# Tuning an Antibody Fv Against a Peptidase Domain

The target was a peptidase M15C domain-containing protein from a Xanthomonadales bacterium.

Target sequence: MTLRQKQSKFASMTALLIQVAYEQGYEMTIGDVWARSGHIRGSFHYKKLAIDLNLFKNGKYLKGTKAHELLGLFWESIGGTWGGRWQDGNHYSYGE

Starting Fv, with heavy chain (HC) and light chain (LC) each numbered sequentially: VH: EVQLQQSGPELVKPGASVKISCKASGYTFTRYNINWMKQSPEKSLEWIGEINPYDGETTDNQKFKAKATLTVDKSSSTAYMQLKSLTSEDSAVYYCARGRLYYWGQGTSVTVSS VL: DIVLTQSPASLAVSLGQRATISCRASESLNPISIRTIQWYQQKPGQPPKVLIYAVSELKSGVPARFSGSGSGTDFSLNIHPVEEDDIAMYFCQQSSPGSSTFGGGTKLEIK

The predicted pose of the binder on its target:
Amino acid sequence: MTLRQKQSKFASMTALLIQVAYEQGYEMTIGDVWARSGHIRGSFHYKKLAIDLNLFKNGKYLKGTKAHELLGLFWESIGGTWGGRWQDGNHYSYGE
Amino acid sequence: EVQLQQSGPELVKPGASVKISCKASGYTFTRYNINWMKQSPEKSLEWIGEINPYDGETTDNQKFKAKATLTVDKSSSTAYMQLKSLTSEDSAVYYCARGRLYYWGQGTSVTVSS
Amino acid sequence: DIVLTQSPASLAVSLGQRATISCRASESLNPISIRTIQWYQQKPGQPPKVLIYAVSELKSGVPARFSGSGSGTDFSLNIHPVEEDDIAMYFCQQSSPGSSTFGGGTKLEIK
């Protein structure tokens, strides 16, 4: 797959993830999609393949990796990489 | 390419212990859990547990908690499962697999015979 | 604990016909966990190979004659048309936090 094809697949996966979350009574805000801090020039390609998602239920912000676990498992099951495995539970990426 | 290479077959006596290795390559070892499965001669699959290589934290199937111990060595990108107090009921093929179970090791046959 | 019951345990099908394998969960899964349903093929002497993920998504490189469907507690794998290469064991699997369970397996044979 080309980089653009990977980015399109990631966008489709992200759309599904967000839809699944809302169907289960969660709400979300979108954090970093193109984080620039701590990254070298080549990493812009890989950063467009990642998104940070903040999770809410009943108006309450849900902290920590455990709150994301069900969504993380789902994300992994469709081919994604979930940051909860290294204590970054709001991080969802494709291609590593 | 993602690969999980397991240690070779084990022929052991009842009461012994065995340690199976699962060497990972082709990806960042600390970003995915390693799962372990037992497949008995009747070909049923059972999940034994999983380990997070980042911090060594395990989640075990209660059935196997007294039987199996899961560990990792981050420096060698290798996961281990130790089976203790072996009986004939432990004779099976054991698999390691990465996270979402798309990538499996080749299996390790353990035969317990007197 | 979630039990996955596969049926039938054994299935003999003529070449070119349809094979249908059922997988039923013993209780309602968390709706997100339902979307982790996967199907595996296993040939003798080999590890299991993923065919279908997320209930109905075809894994890259798997022939289009394989399909998955289901919702609630009932899921199925369909093979149409059945080919000789499809002789194998088939398993369904679910993943929940701290738990992964497999169906008992279905042996597919050519009649």

Nothing was measured at the bench; every structure and outcome here is a computed prediction.

## 1. LC Pro31→Leu

LC Pro31, in CDR-L1, rested against target Gln24. Here leucine sharply lowered predicted binding. No reliable complex emerged, perhaps because the loop needed proline's rigid ring.

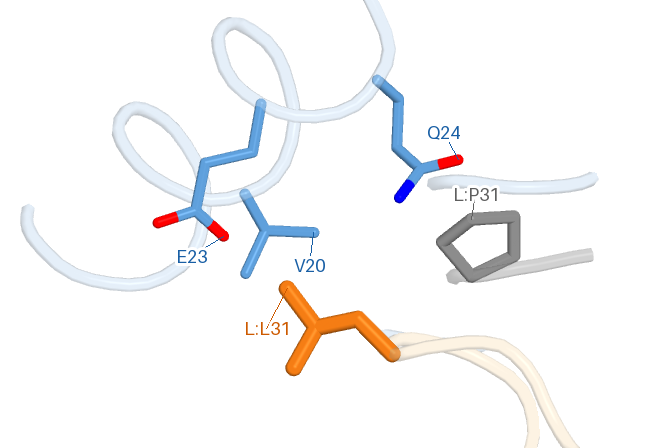
LC Pro31→Leu near target Val20, Glu23 and Gln24, with the old side chain gray, the new one orange and target residues blue. Each close-up shows one of several predicted models, with close polar atoms joined by dashes; a bond that most other predictions lack is treated as absent in the text.

## 2. LC Ser33→Ala/LC Pro97→Lys

LC Ser33 grazed target Leu70, while LC Pro97, in CDR-L3, lay against the target helix at Glu69, Leu70 and Leu73. The mutant's modelled grip loosened greatly. It found no convincing placement. Lysine may have suited the leucines poorly, though neither swap was isolated.

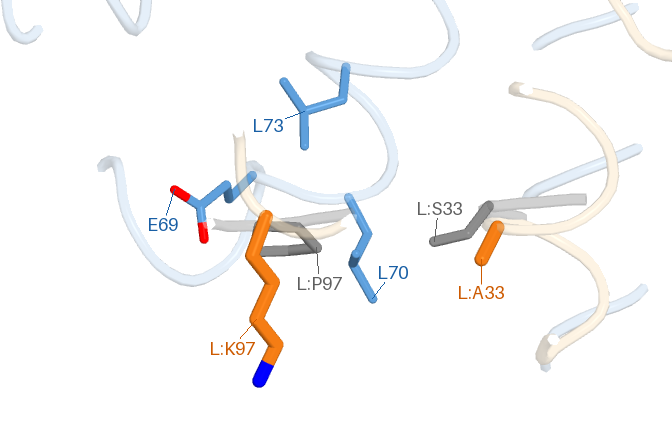
LC Ser33→Ala/LC Pro97→Lys with target Glu69, Leu70 and Leu73.

## 3. HC Arg31→Tyr/HC Tyr102→Arg

HC Arg31, in CDR-H1, touched target Trp86, and HC Tyr102, in CDR-H3, hydrogen-bonded to the backbone of target Ser77. With both swaps introduced, predicted affinity rose, and this mutant became the current lead.

HC Tyr31 covered target Thr81 as well as Trp86, while HC Arg102 kept the backbone bond and reached target Gly79. Nearby, HC Arg100 gained contact with target Leu73 and a salt bridge to Glu76, although it also approached the target's like-charged Arg85. Broader packing and the salt bridge probably helped, but the credit could not be divided between the swaps.

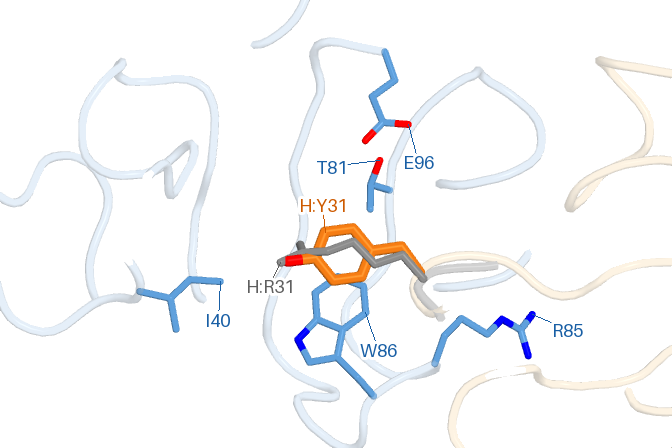
HC Arg31→Tyr with target Thr81, Arg85, Trp86 and Glu96.

## 4. HC Tyr54→Asn

HC Tyr54, in CDR-H2, leaned on target Trp86. Here asparagine lowered predicted binding relative to the current lead. It still touched the tryptophan, but a small amide presumably offered less packing surface than an aromatic ring.

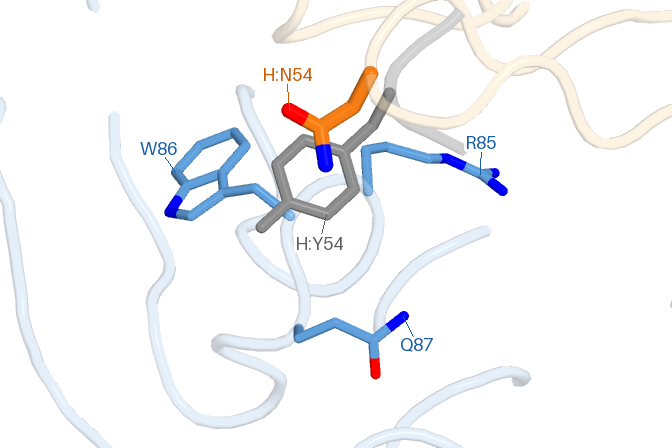
HC Tyr54→Asn with target Arg85, Trp86 and Gln87.

## 5. HC Tyr54→Arg/LC Thr36→Asn

HC Tyr54 contacted target Trp86, and LC Thr36, in CDR-L1, contacted target Ser77. This mutant's computed grip loosened severely, leaving its position uncertain. Repulsion between the new arginine and target Arg85 was one possibility, but either swap could have been responsible.

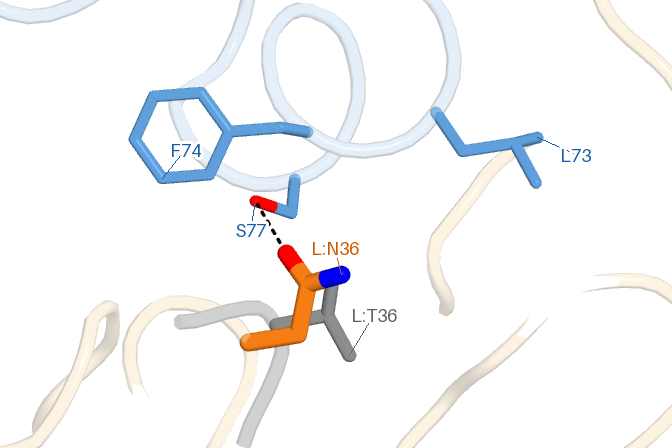
LC Thr36→Asn with target Leu73, Phe74 and Ser77.

## 6. HC Tyr54→Ile

This swap replaced the ring beside target Trp86 with a branched aliphatic group. With isoleucine introduced, predicted affinity fell steeply, and no dependable binding arrangement appeared. Hydrophobicity alone apparently could not substitute for tyrosine.

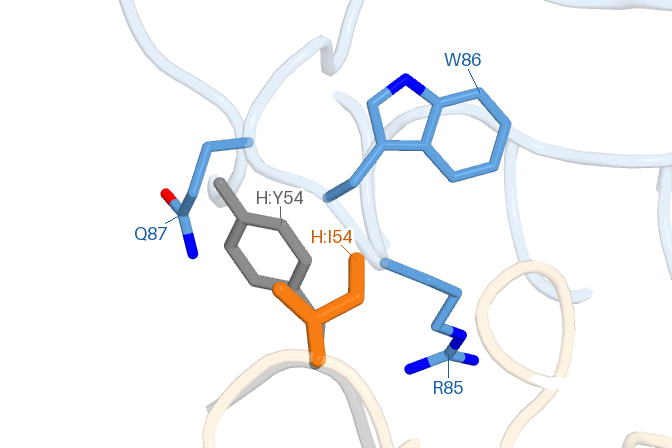
HC Tyr54→Ile laid onto the earlier design's pose, with target Arg85, Trp86 and Gln87.

## 7. HC Thr30→Tyr/HC Tyr54→Asp

HC Thr30 only brushed target Arg85 and Trp86, whereas HC Tyr54 sat against that tryptophan. Here the two swaps drastically lowered predicted binding. The contacts could not be assigned reliably. Losing the ring at HC position 54 was a plausible cause, though added bulk at HC position 30 may have contributed.

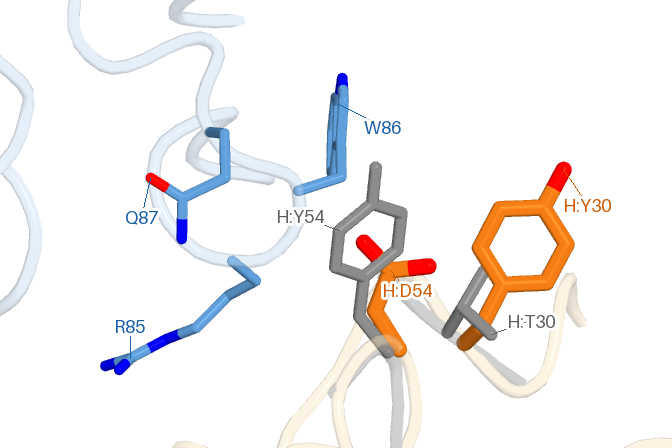
HC Thr30→Tyr/HC Tyr54→Asp laid onto the earlier design's pose, with target Arg85, Trp86 and Gln87.

## 8. LC Ile34→Ser

LC Ile34, in CDR-L1, made no lasting contact with the target. The serine mutant's predicted grip tightened, and it became the current lead, retaining both swaps from mutant 3.

Serine made no lasting contact either, so the contacts did not explain the gain. A small polar residue may have helped the loop settle into its binding shape.

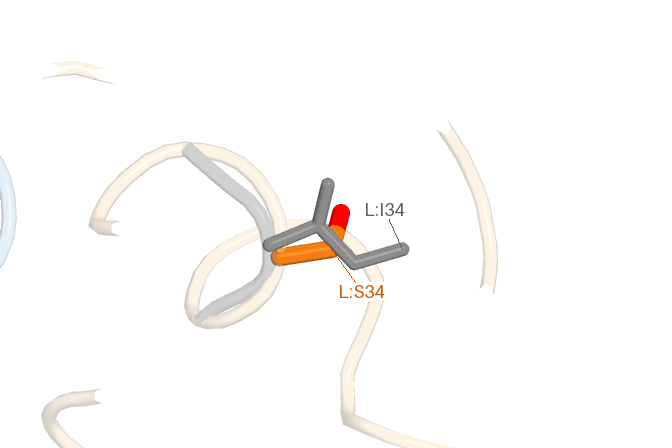
LC Ile34→Ser, with no target residue near enough to draw.

## 9. LC Ile32→Tyr

LC Ile32 nestled among target Val20, Gln24 and Leu70. With tyrosine introduced, expected affinity fell far below that of the current lead. No trustworthy complex formed, suggesting that the ring was too large for this site between helices.

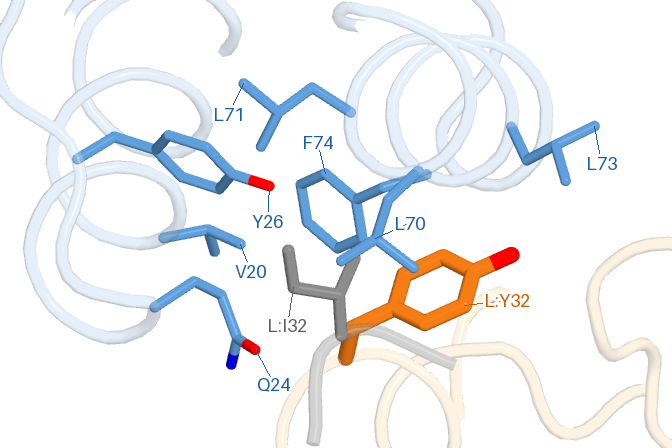
LC Ile32→Tyr with target Val20, Gln24, Leu70 and Phe74.

## 10. LC Pro31→Leu/LC Pro97→Lys

LC Pro31 touched target Gln24, and LC Pro97 touched target Glu69, Leu70 and Leu73. Here replacing both greatly lowered computed binding.

LC Leu31 met target Val20 instead, and LC Lys97 held no steady contact. LC Ile32 gained target Phe74, and LC Arg35 and Ala54 gained target Ile78. However, HC Tyr31 lost target Thr81, and HC Arg100 lost target Leu73 and Ser77. The Fv seemed to have shifted at the heavy chain's expense.

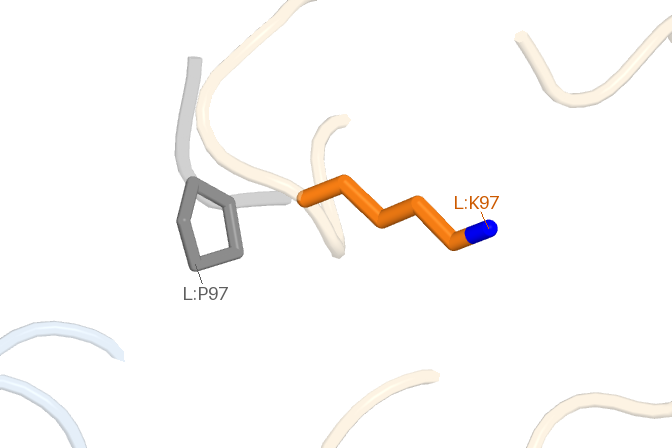
LC Pro97→Lys, with the old binder laid onto the new pose and no target residue near enough to draw.

## 11. HC Thr28→His/HC Tyr54→Leu

HC Thr28 skimmed target Glu96, while HC Tyr54 now lay against target Trp86 and Gln87. The mutant's predicted grip loosened sharply. Histidine merely grazed target Arg41, and leucine kept target Trp86 but lost Gln87. Reduced packing may have mattered, although the swaps' effects were not separated.

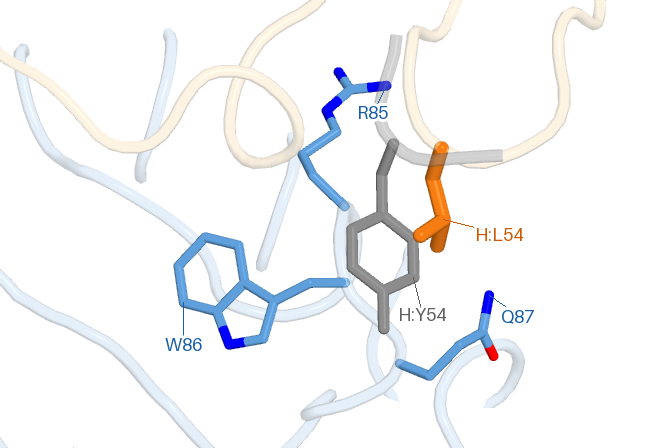
HC Tyr54→Leu with target Arg85, Trp86 and Gln87.

## 12. HC Tyr31→Asn/HC Tyr54→Gly

HC Tyr31 contacted target Thr81, Trp86 and Glu96, and HC Tyr54 contacted target Trp86 and Gln87. With both rings removed, modelled affinity fell.

HC Asn31 still met target Thr81 and Trp86 and hydrogen-bonded to Glu96, but HC Gly54 made no persistent contact. The new bond apparently did not repay the lost aromatic packing.

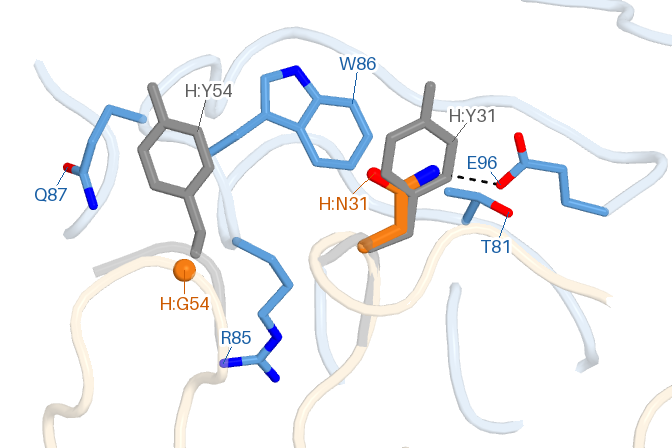
HC Tyr31→Asn/HC Tyr54→Gly with target Thr81, Trp86, Gln87 and Glu96.

## 13. LC Thr36→Tyr

LC Thr36 sat against target Phe74 and Ser77. Here tyrosine lowered predicted binding by a wide margin.

The ring kept both contacts, added target Leu73 and hydrogen-bonded to the target backbone at Leu70 and Phe74. Yet HC Arg100 lost target Leu73, and LC Asn30 lost target Leu70. The larger residue probably won its contacts by displacing its neighbors.

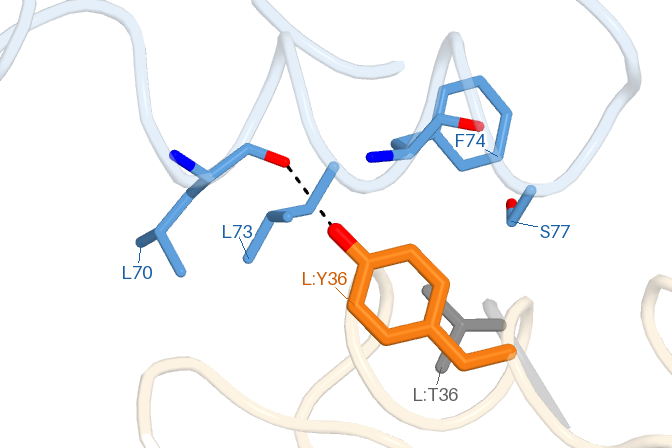
LC Thr36→Tyr with target Leu70, Leu73, Phe74 and Ser77.

## 14. HC Tyr54→Leu/LC Tyr53→Arg

HC Tyr54 touched target Trp86 and Gln87, while the framework residue LC Tyr53 rested on target Ile78. This mutant's expected grip became much looser, with no well-defined placement. Removing two aromatic contacts and putting a charge beside isoleucine could each have contributed.

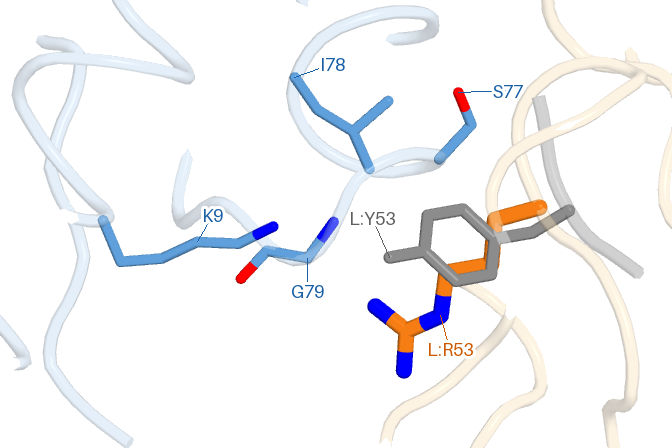
LC Tyr53→Arg with target Lys9, Ser77, Ile78 and Gly79.

## 15. HC Tyr32→Arg

HC Tyr32 lay against target Thr81 and hydrogen-bonded to it. With arginine introduced, predicted affinity held roughly steady, and the swap was not carried forward.

Arginine preserved both interactions and added a bond to the backbone of target Gly80. The cost of ordering and desolvating a flexible, charged side chain may have cancelled that gain.

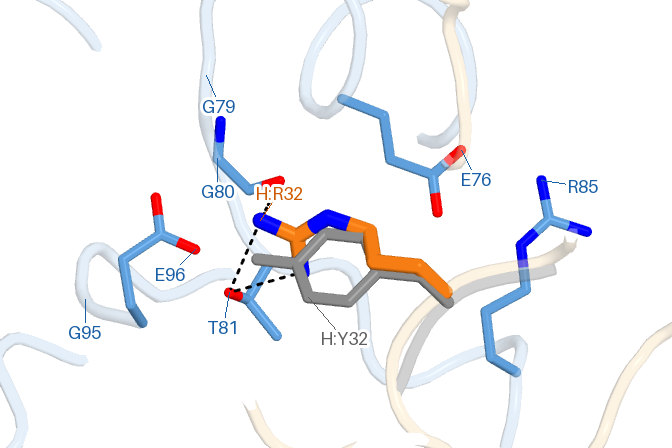
HC Tyr32→Arg with target Glu76, Gly80, Thr81 and Glu96.

## 16. HC Tyr27→Phe

HC Tyr27, in CDR-H1, only just reached target Glu96. The mutant's computed grip neither tightened nor loosened appreciably, so the current lead stayed. Phenylalanine made the same glancing contact, suggesting that the hydroxyl mattered little.

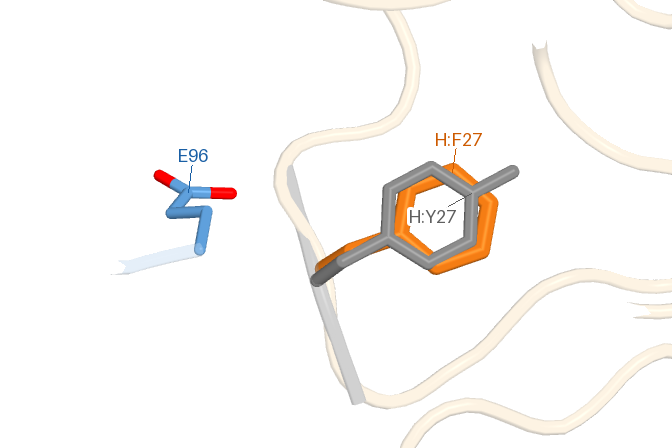
HC Tyr27→Phe with target Glu96.

## 17. LC Arg35→Ile/LC Thr36→Arg

LC Arg35 lay across target Val20 and Phe74 and formed a salt bridge with Glu23, while LC Thr36 met target Phe74 and Ser77. Here the paired swaps severely lowered predicted binding. No credible complex resulted. Isoleucine could not supply the salt bridge, and arginine may have crowded LC position 36, but their shares remained unknown.

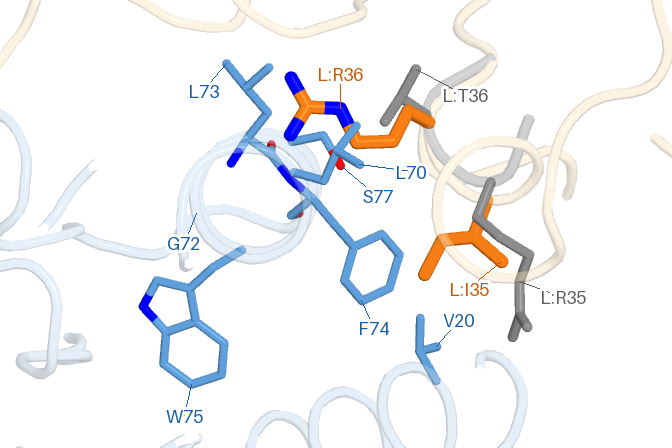
LC Arg35→Ile/LC Thr36→Arg laid onto the earlier design's pose, with target Val20, Leu73, Phe74 and Ser77.

## 18. HC Tyr32→Asn/LC Pro97→Gly

HC Tyr32 hydrogen-bonded to target Thr81, and LC Pro97 rested on target Glu69, Leu70 and Leu73. With both swaps introduced, modelled affinity fell sharply, and the binding geometry was unresolved. Glycine likely sacrificed packing and loop rigidity, though the shorter asparagine may also have hurt.

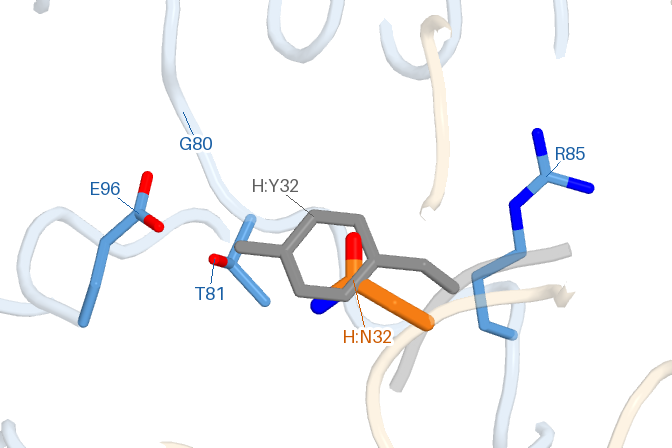
HC Tyr32→Asn with target Gly80, Thr81, Arg85 and Glu96.

## The best design and what the target favors

Mutant 8, carrying HC Arg31→Tyr/HC Tyr102→Arg/LC Ile34→Ser, was the best overall. It was predicted to bind far better than the starting Fv, through a confidently modelled interface.

Final sequence: VH: EVQLQQSGPELVKPGASVKISCKASGYTFTYYNINWMKQSPEKSLEWIGEINPYDGETTDNQKFKAKATLTVDKSSSTAYMQLKSLTSEDSAVYYCARGRLRYWGQGTSVTVSS VL: DIVLTQSPASLAVSLGQRATISCRASESLNPISSRTIQWYQQKPGQPPKVLIYAVSELKSGVPARFSGSGSGTDFSLNIHPVEEDDIAMYFCQQSSPGSSTFGGGTKLEIK

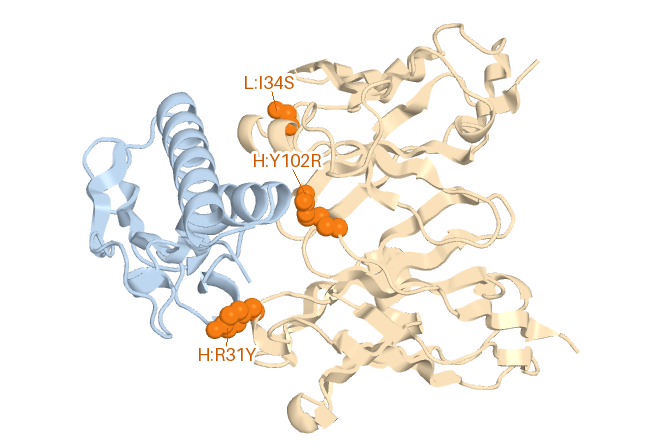
The whole final complex, with the target pale blue, the binder pale orange and side chains that differ from the start as orange spheres.

On the heavy chain, the predictions favored tyrosines at positions 31 and 54 around target Trp86, with HC Asn33 and Asn52 engaging target Arg85. They also favored arginines in CDR-H3, where HC Arg100 paired with target Glu76 and HC Arg102 bonded to the backbone of target Ser77. HC Tyr31 and Arg102, however, were introduced only together. HC position 32 accepted either tyrosine or arginine as a hydrogen-bonding partner for target Thr81.

On the light chain, the predictions favored compact residues against the target helices: LC Pro31, Ile32, Thr36 and, on the evidence of paired swaps, Pro97. Serine was preferred to isoleucine at LC position 34, outside the contact surface. The best design also kept LC Arg35 paired with target Glu23 and LC Tyr53 on target Ile78.

The predictions argued against replacing HC Tyr54 with a nonaromatic residue, removing the interface prolines or putting bulky side chains at LC positions 32 and 36, even where the larger residue gained contacts of its own.